The target is the hydrogenase maturation protein HypC from Dendrosporobacter.

Target sequence: MCVGIPFKLIERHNEEGIGELDGVQRKLALQLVPGAQVGDYLLVHAGCALQIIDQTAAMETLEAFRAISDEIR

Starting antibody Fv, numbered sequentially along each chain: VH: QVQLQQSGPELVRPGVSVKISCKGSGYTLDDDLMHWVKQSHAKSLEWIGVFYIANGLANYNQKFKGRATMTVDKSSSTAYMELARLTSEDSAIYYCARPNIGAPPGGDSEYWGQGTSVTVSS VL: DIVLTQSPASLAVSLGQRATISCRASESLDDIFGTLLNWFQQKPGQPPKLLISAASNLESGVPARFIGSGSGTDFSLNIHPVEEDDTAMYFCQQTYDPDLTFGGGTKLEIK

Backbone model:
Amino acid sequence: MCVGIPFKLIERHNEEGIGELDGVQRKLALQLVPGAQVGDYLLVHAGCALQIIDQTAAMETLEAFRAISDEIR
Amino acid sequence: QVQLQQSGPELVRPGVSVKISCKGSGYTLDDDLMHWVKQSHAKSLEWIGVFYIANGLANYNQKFKGRATMTVDKSSSTAYMELARLTSEDSAIYYCARPNIGAPPGGDSEYWGQGTSVTVSS
Amino acid sequence: DIVLTQSPASLAVSLGQRATISCRASESLDDIFGTLLNWFQQKPGQPPKLLISAASNLESGVPARFIGSGSGTDFSLNIHPVEEDDTAMYFCQQTYDPDLTFGGGTKLEIK
């Protein structure tokens, strides 16, 4: 089961992209999601976007990661 | 119990291709990532690429793009990596892996095949 | 590509002592929910085994004497106390960039 951090795709150049989350930008590989468009939310694992998800699913996923992160702190 | 069983050692001449198999057992090769990694004589590790089994697409390290081809046969739970136009630089141990290399803690468990030795000699 | 530089290339440590292995990245590996640096152990004749994810998260079944630390570009793996079973190669790996890279490895021997 692959768990990914959702990033919003803000730039796309062929199979490379830039994702953004909370002001942090990351280089993304888009080979696994050829249909991704700027504005999409993408589940990202090890720099690779795996899946296009809707905004509601992205926010729920982020809430879960934030809860785990707060418990570790 | 999850296992990844790789095909046996290969001794080949330069210029040919090799196709390495990686058979999964103890779980279904479904909706997972499969990575391939090369380990050369200097013990250095190089990532070859990742195959997303759910959609059949791959992302390759630029150094191997055009020479490496990763595929999966879901019916036999077997992943394959074919490396073309071999040179002596390709002599190495090749691993398949379902590594937990995820960004968040508590990702998937990591499993590696036993490795396949490839020797390219003239 | 993000370059990971490990040091030392090898070390020999007496049983029960502390081993410290360093990994330095050419770019920050910090992400929003953690730092994307892994540590692997490879015993002779075996595939690599993940010990620590996200710089400091101990993988299931890995003894607590393995401690990963660091953030940004500077990371370390501490092993204390060192046991005979720890004779292995150790590699750091980054998953921040899509082109995954490994450190050059550190050989640990027990005297």
């Amino acid at each position: 089961m692959c768990v990914g951090i959702p990033f919003k795709l803000i730039e796309r150049h062929n199979e490379e992209g830039i994702g953004e989350l909370d002001g942090v930008q990351r280089k993304l590989a888009l080979q696994l999601v050829p249909g991704a468009q700027v504005g999409d939310y993408l589940l990202v694992h090890a720099g690779c976007a795996l899946q296009i998800i809707d905004q509601t699913a992205a926010m729920e996923t982020l809430e879960a990661f934030r809860a785990i992160s707060d418990e570790i702190r | 119990q999850v296992q990844l069983q790789q095909s046996g050692p290969e001794l080949v001449r330069p210029g040919v291709s090799v196709k390495i198999s990686c058979k999964g057992s103890g779980y279904t090769l479904d909706d997972d990532l499969m990575h391939w990694v090369k380990q050369s004589h200097a013990k250095s590790l190089e990532w070859i690429g990742v195959f997303y089994i759910a959609n059949g697409l791959a992302n390759y390290n630029q150094k191997f793009k055009g020479r490496a081809t990763m595929t999966v046969d879901k019916s036999s739970s077997t992943a394959y990596m074919e490396l073309a136009r071999l040179t002596s630089e390709d002599s190495a141990i090749y691993y398949c892996a379902r590594p937990n290399i995820g960004a968040p803690p508590g990702g998937d468990s990591e499993y590696w095949g036993q490795g396949t030795s490839v020797t390219v000699s003239s | 590509d993000i370059v990971l530089t490990q040091s030392p290339a090898s070390l020999a440590v007496s049983l029960g002592q502390r081993a410290t292995i360093s990994c330095r990245a050419s770019e920050s590996l910090d992400d929003i929910f953690g730092t994307l640096l892994n540590w692997f152990q490879q015993k002779p004749g075996q595939p690599p085994k993940l010990l620590i994810s996200a710089a400091s998260n101990l993988e299931s079944g890995v003894p607590a004497r393995f401690i990963g630390s660091g953030s940004g570009t500077d990371f370390s793996l501490n092993i204390h106390p060192v046991e005979e079973d720890d004779t292995a190669m150790y590699f750091c790996q980054q998953t921040y960039d899509p082109d995954l890279t490994f450190g050059g490895g550190t050989k640990l021997e027990i005297k």

All structures and binding effects described here are computer predictions, not measurements.

## Mutant 1

Problem: Light-chain Phe33 in CDR-L1 rests against target Ile5, Leu62, Phe65 and Arg66. In CDR-L3, Thr95 touches target Ala46, and Pro98 touches target Lys27, Ala29 and Gly47. Does Phe33→Ile/Thr95→Met/Pro98→Gln weaken or strengthen predicted binding?

Solution: It weakens it, so the starting design remains the parent sequence. Ile33 loses target Leu62 and Arg66, Gln98 loses target Lys27 and Gly47, and the salt bridge from light-chain Asp97 to target Lys27 disappears. New contacts around target His45 and Ala46 apparently fail to compensate, though no single mutation can be blamed.

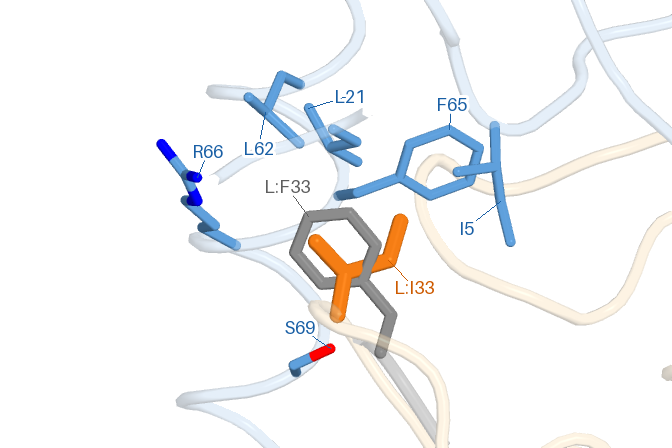
Light-chain Phe33→Ile near target Ile5, Leu62, Phe65 and Arg66, with the old side chain gray, the new one orange and target residues blue. These views use one predicted model apiece and draw its polar contacts as dashes; the discussion ignores those that don't recur across predictions.

## Mutant 2

Problem: Light-chain Tyr96 lies against target Arg26 and hydrogen-bonds to it through its own backbone. True or false: relative to the parent sequence, Tyr96→Lys is predicted to favor binding.

Solution: False; predicted binding is about the same, and the parent sequence stays. Lys96 loses the packing but keeps the backbone hydrogen bond, suggesting that the ring contributes little.

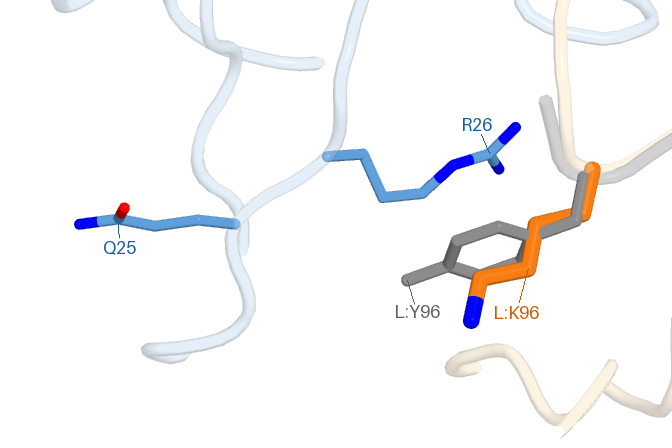
Light-chain Tyr96→Lys beside target Gln25 and Arg26.

## Mutant 3

Problem: Light-chain Phe33 covers target Ile5, Leu62, Phe65 and Arg66. Compare the Phe33→Leu mutant with the parent sequence: which is predicted to bind more tightly?

Solution: The parent sequence, which is kept. Leu33 reaches only target Ile5 and Phe65. Although still hydrophobic, it probably lacks the breadth to cover this patch as the phenyl ring does.

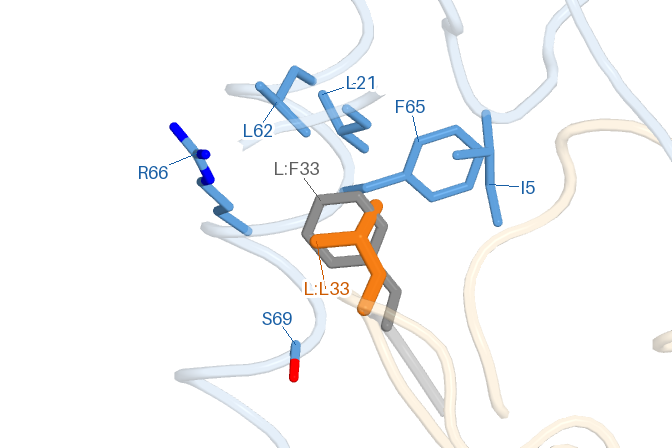
Light-chain Phe33→Leu near target Ile5, Leu62, Phe65 and Arg66.

## Mutant 4

Problem: Heavy-chain Tyr52 in CDR-H2 contacts target Leu32 and Leu50, Ala58 grazes target Gln31 and Leu32, and Pro104 in CDR-H3 has no lasting contact. Is predicted binding tighter or looser after Tyr52→Ser/Ala58→Ile/Pro104→Ser?

Solution: Neither, really, and the parent sequence stays. Ser52 keeps target Leu32 but loses Leu50, Ile58 remains peripheral, and Ser104 only brushes target Ile68. The tyrosine ring may be dispensable, unless the mutations offset one another.

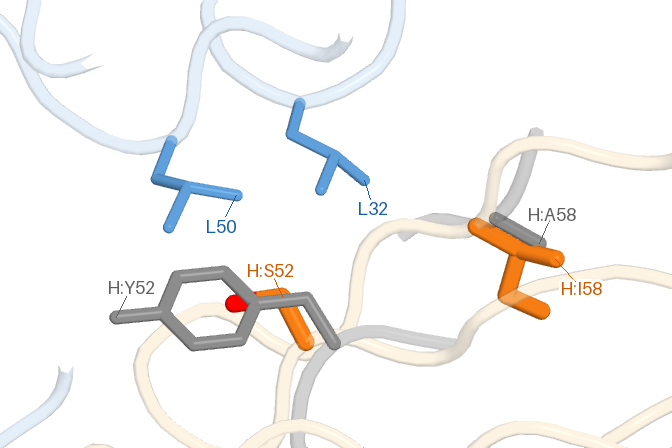
Heavy-chain Tyr52→Ser/Ala58→Ile near target Leu32 and Leu50.

## Mutant 5

Problem: Heavy-chain Asp32 in CDR-H1 makes no consistent contact with the target. Is Asp32→Leu deleterious to predicted binding?

Solution: Yes, severely, and it is discarded. The mutant cannot be placed reliably on the target. Direct contacts do not explain this; the aspartate may help hold its loop in shape.

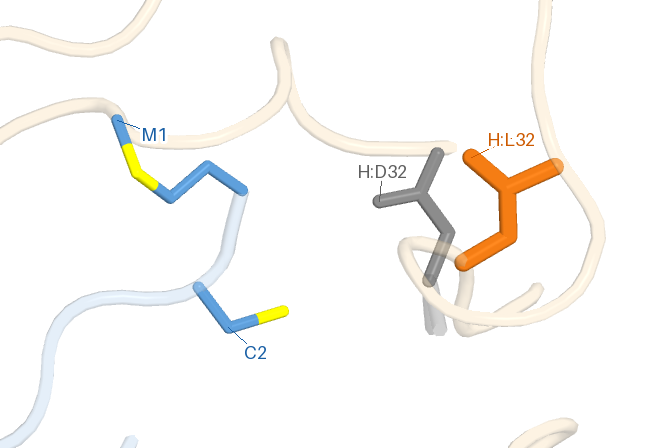
Heavy-chain Asp32→Leu, overlaid on the pose of the parent sequence, near target Met1 and Cys2.

## Mutant 6

Problem: Light-chain Ile32 touches target Leu21 and Val24, while light-chain Gly34 and heavy-chain Ala103 have no stable contacts. Does heavy-chain Ala103→Pro with light-chain Ile32→Val/Gly34→Phe weaken or strengthen predicted binding?

Solution: It strengthens it, and this mutant becomes the parent sequence. Pro103 meets target Val3, Phe65 and Ile68, and Phe34 meets target Ile5 and Phe65. Val32 adds target Phe7 and Asp22 to the earlier contacts, and light-chain Phe33 gains target Ser69. Fuller burial of the hydrophobic surface around target Phe65 is a plausible reason, but the credit cannot be divided among the mutations.

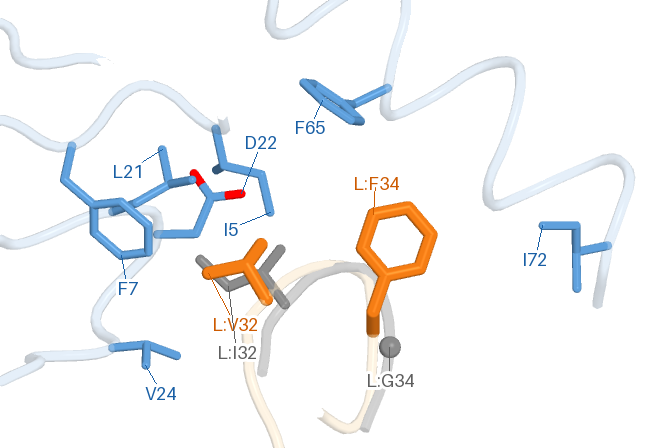
Light-chain Ile32→Val/Gly34→Phe near target Ile5, Phe7, Leu21, Val24 and Phe65.

## Mutant 7

Problem: Heavy-chain Leu57 in CDR-H2 sits against target Leu32 and Pro34. True or false: Leu57→Ala is predicted to favor binding.

Solution: False; it is predicted to disfavor binding and is dropped. Ala57 retains only target Leu32, and light-chain Val32 loses target Asp22. A methyl group is probably too short to span both nonpolar residues of this target loop.

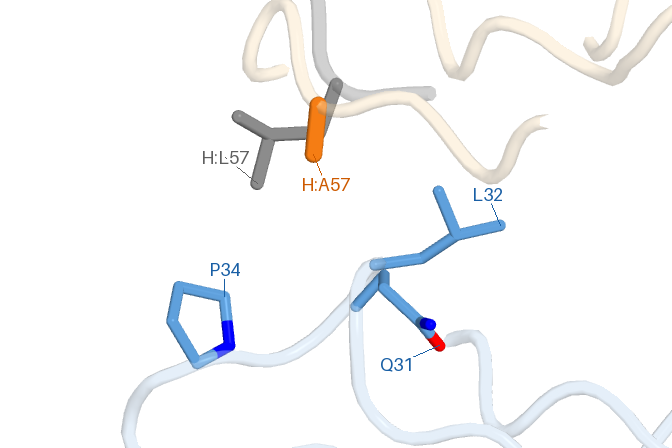
Heavy-chain Leu57→Ala near target Gln31, Leu32 and Pro34.

## Mutant 8

Problem: Light-chain Phe33 now touches target Ile5, Leu21, Leu62, Phe65, Arg66 and Ser69. Light-chain Asp97 forms a salt bridge with target Lys27, and Pro98 contacts target Lys27, Ala29 and Gly47. Which is predicted to bind more tightly, the Phe33→Trp/Asp97→Glu/Pro98→Tyr mutant or the parent sequence?

Solution: The parent sequence, by a wide margin, so it stays. Trp33 loses target Ile5, Glu97 loses the salt bridge despite keeping its charge, and Tyr98 trades target Lys27 for Cys48. The larger side chains may spoil a close fit, though their effects cannot be separated.

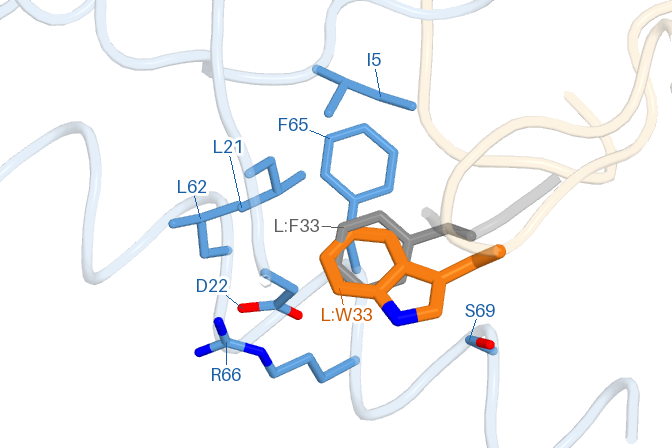
Light-chain Phe33→Trp near target Ile5, Leu21, Leu62, Phe65, Arg66 and Ser69.

## Mutant 9

Problem: Heavy-chain Asn55 in CDR-H2 hydrogen-bonds to the backbone of target Leu32. Is predicted binding tighter or looser after Asn55→Asp?

Solution: Looser, and the parent sequence is retained. Asp55 loses the bond and only skims target Leu32. The asparagine amide probably donates hydrogen to a backbone carbonyl, which a similarly sized carboxylate cannot do.

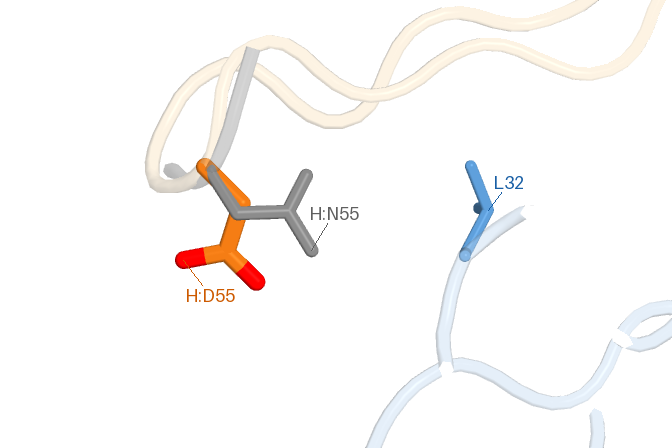
Heavy-chain Asn55→Asp beside target Leu32.

## Mutant 10

Problem: Heavy-chain Asp31 lightly touches target Met1 and Cys2. Light-chain Leu36 grazes target Arg26, which light-chain Tyr96 engages through packing and a backbone hydrogen bond. Is heavy-chain Asp31→Phe with light-chain Leu36→Trp/Tyr96→Ser deleterious to predicted binding?

Solution: Yes, strongly, and none is kept. Phe31 finds no steady partner, Ser96 keeps only the backbone bond, and Trp36 presses against target Ile5 and Arg26. Light-chain Asp31 stops packing against that arginine, and light-chain Val32 loses target Phe7. Since Lys96 was tolerated, crowding by Trp36 or removal of heavy-chain Asp31 seems more suspect, but neither is isolated.

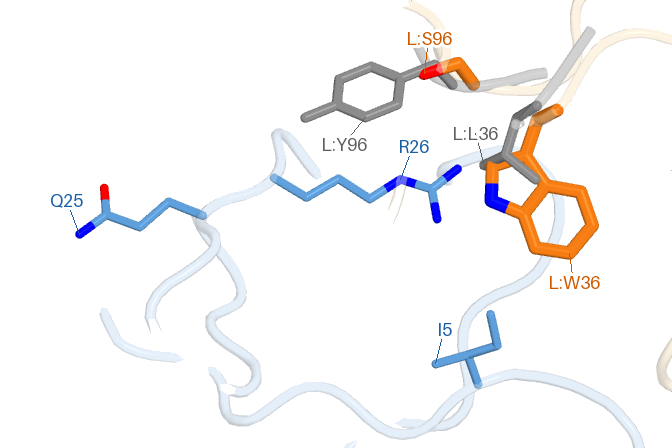
Light-chain Leu36→Trp/Tyr96→Ser near target Ile5, Gln25 and Arg26.

## Mutant 11

Problem: Heavy-chain Asn55 bonds to the backbone of target Leu32, heavy-chain Asp108 brushes target Met1, and light-chain Phe33 spans the patch around target Phe65. Does heavy-chain Asn55→Tyr/Asp108→Gly with light-chain Phe33→Ala weaken or strengthen predicted binding?

Solution: It weakens it greatly, and the parent sequence stands. Ala33 keeps only target Phe65, Tyr55 exchanges the hydrogen bond for contact with target Gln51, and Gly108 has no steady contact. Heavy-chain Leu33 also loses target His45 and Leu50. Positions 33 of the light chain and 55 of the heavy chain were each sensitive alone, so both probably contribute.

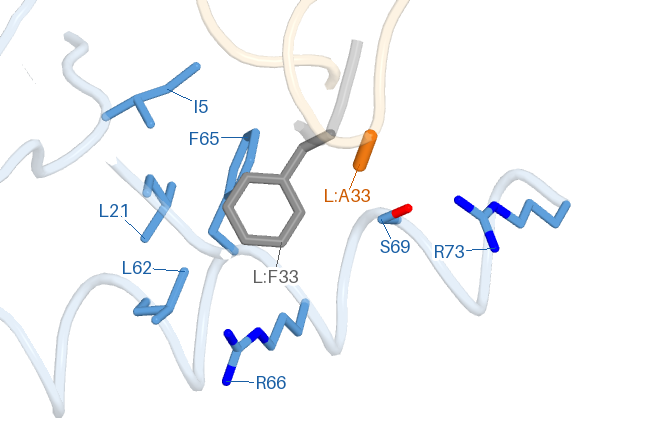
Light-chain Phe33→Ala near target Ile5, Leu21, Leu62, Phe65 and Arg66.

## Mutant 12

Problem: Heavy-chain Pro99, at the start of CDR-H3, makes only glancing contact with target His45. True or false: Pro99→Met is predicted to favor binding.

Solution: True, and this mutant becomes the parent sequence. Met99 itself has no persistent target contact, but heavy-chain Ile101 now reaches target Ala46, while light-chain Val32 loses target Phe7. The benefit looks indirect: removing proline's backbone constraint may let the loop settle better.

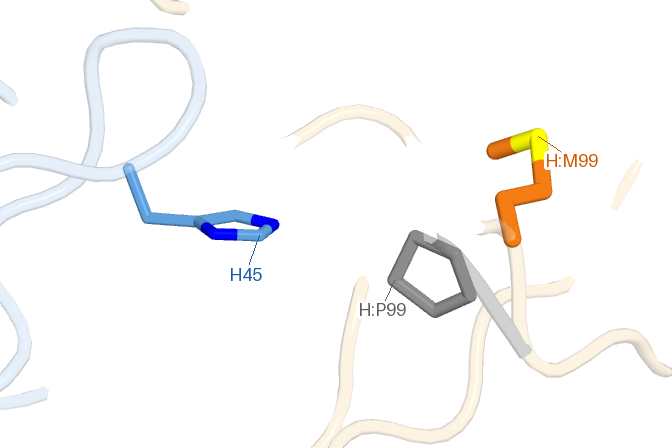
Heavy-chain Pro99→Met near target His45.

## Mutant 13

Problem: Heavy-chain Tyr52 touches target Leu32, heavy-chain Gly102 grazes target Val3 and His45, and light-chain Pro98 nestles against target Lys27, Leu28, Ala29 and Gly47. Compare heavy-chain Tyr52→Lys/Gly102→Ile plus light-chain Pro98→Leu with the parent sequence: which is predicted to bind more tightly?

Solution: The parent sequence, by far, and it is kept. The antibody shifts on the target. Lys52 bonds to the backbone of target Leu50, Ile102 meets target Leu43, and Leu98 moves to target Ala46 and Cys48. The salt bridge between heavy-chain Lys65 and target Glu15 breaks. The new contacts may reflect displacement by added bulk, though this mutant cannot show which mutation is responsible.

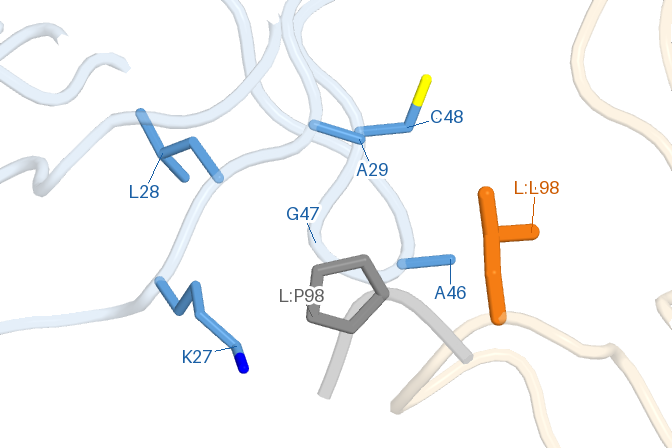
Light-chain Pro98→Leu near target Lys27, Leu28, Ala29, Ala46, Gly47 and Cys48.

## Mutant 14

Problem: Light-chain Thr95 touches target Ala46, and its backbone now hydrogen-bonds to target Arg26. Is predicted binding tighter or looser after Thr95→Asp?

Solution: Looser, so the parent sequence stays. Asp95 keeps target Ala46 but loses the hydrogen bond, and heavy-chain contacts around target Cys2, His45 and Ala46 rearrange. A charge beside nonpolar alanine may be costly, and threonine's compact, branched shape may position the backbone better.

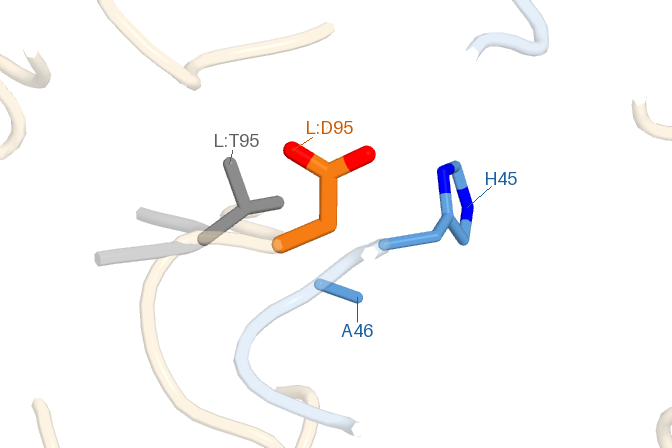
Light-chain Thr95→Asp near target His45 and Ala46.

## Mutant 15

Problem: Heavy-chain Gly102 skims target Val3 and His45, and heavy-chain Asp108 now hydrogen-bonds to the backbone of target Met1. Light-chain Pro98 contacts target Lys27, Leu28, Ala29 and Gly47. Is heavy-chain Gly102→Asp/Asp108→Gln with light-chain Pro98→Phe deleterious to predicted binding?

Solution: Yes, highly, and all are discarded. Phe98 keeps proline's partners and adds target Glu16, while Asp102 meets target His45. However, Gln108 loses its bond, as does light-chain Thr95 with target Arg26, and heavy-chain Pro103 leaves target Val3 and Gly4. Both CDR3 loops seem disturbed, with no single cause established.

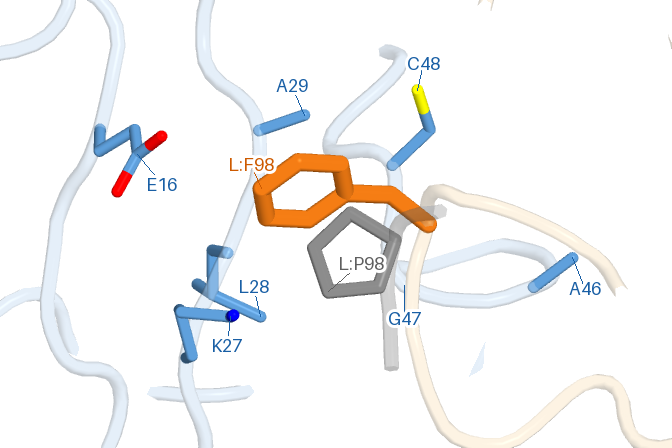
Light-chain Pro98→Phe near target Glu16, Lys27, Leu28, Ala29 and Gly47.

## Mutant 16

Problem: Light-chain Pro98 fits between the target strand from Lys27 to Ala29 and target Gly47. Does Pro98→Leu alone weaken or strengthen predicted binding?

Solution: It weakens it sharply and is dropped. Leu98 gives up those contacts for target Cys48 and a backbone hydrogen bond with target Ala46. Heavy-chain Lys65 again loses its salt bridge. Every mutant replacing this proline fares worse, even when phenylalanine preserves its contacts, so the ring probably sets the shape of CDR-L3 as well as filling space.

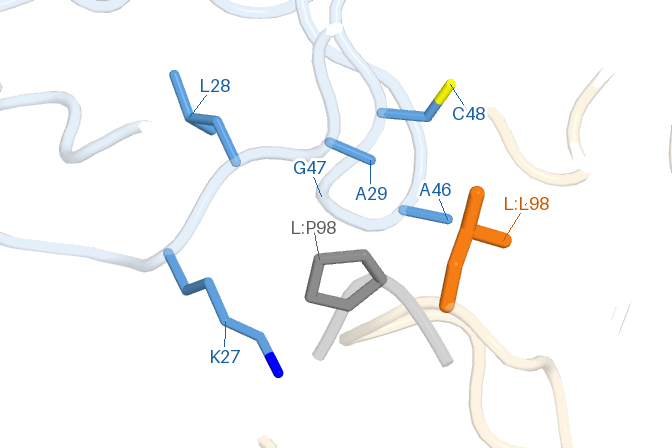
Light-chain Pro98→Leu near target Lys27, Leu28, Ala29, Ala46, Gly47 and Cys48.

## Mutant 17

Problem: Heavy-chain Gly102 in CDR-H3 has only slight contact with target Val3 and His45. True or false: Gly102→Ile alone is predicted to favor binding.

Solution: False; it is predicted to disfavor binding strongly and is not kept. Ile102 packs against target Val3, His45 and Phe65, but neighboring Pro103 loses target Val3, Gly4 and Ile5. Glycine's small size or flexibility probably lets the proline seat itself, consistent with the similar losses in the mutant carrying Asp102.

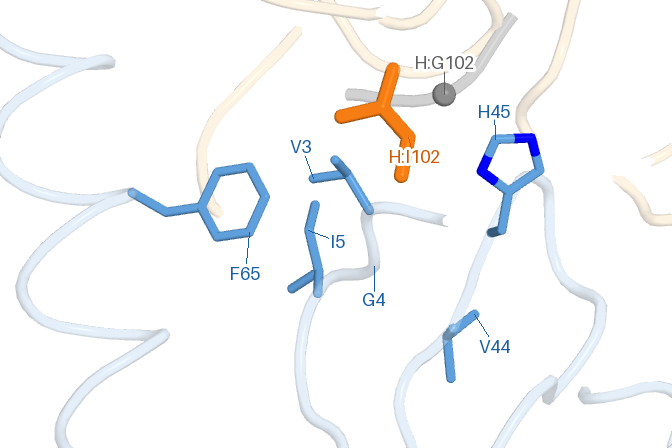
Heavy-chain Gly102→Ile near target Val3, Gly4, Ile5, His45 and Phe65.

## The final design

Mutant 12 is the best overall, with a confidently modelled interface and much better predicted binding than the starting design. It carries heavy-chain Pro99→Met/Ala103→Pro and light-chain Ile32→Val/Gly34→Phe.

Final sequence: VH: QVQLQQSGPELVRPGVSVKISCKGSGYTLDDDLMHWVKQSHAKSLEWIGVFYIANGLANYNQKFKGRATMTVDKSSSTAYMELARLTSEDSAIYYCARMNIGPPPGGDSEYWGQGTSVTVSS VL: DIVLTQSPASLAVSLGQRATISCRASESLDDVFFTLLNWFQQKPGQPPKLLISAASNLESGVPARFIGSGSGTDFSLNIHPVEEDDTAMYFCQQTYDPDLTFGGGTKLEIK

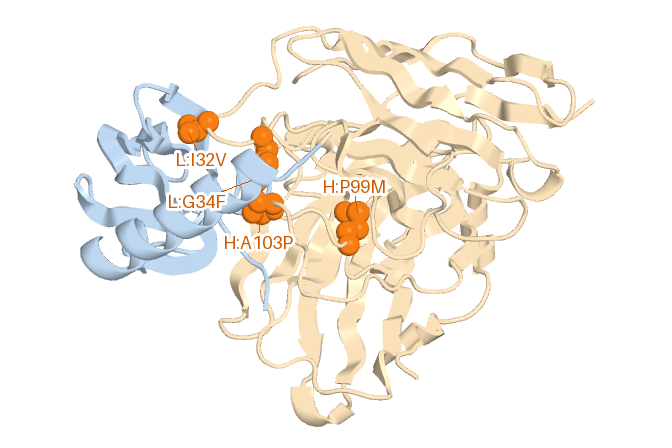
The final complex, with the target pale blue, the antibody pale orange and side chains that differ from the start shown as orange spheres.

## What HypC wants from a binder

The predictions favor broad hydrophobic coverage of target Ile5 and the helix bearing Leu62, Phe65 and Ile68. Light-chain position 33 does best with phenylalanine. Light-chain Val32 and Phe34 and heavy-chain Pro103 extend the coverage, though their benefit is shown only as a group.

Along target Arg26 to Ala29, the predictions favor light-chain Pro98 and Thr95. Light-chain Asp31 and Asp97 supply salt bridges to target Arg26 and Lys27, while position 96 tolerates lysine, which preserves its backbone bond. Around target Leu32 and Pro34, the favored residues are a hydrogen-bond donor, heavy-chain Asn55, and a nonpolar side chain with enough reach, heavy-chain Leu57.

Residues with little direct contact matter too: the heavy chain does better with Asp32, Met99 and Gly102 than with the alternatives tried. The predictions argue against shrinking the hydrophobic anchors, placing aspartate at heavy-chain 55 or light-chain 95, and adding bulk at heavy-chain 102 or light-chain 98, where new contacts come at the expense of existing ones.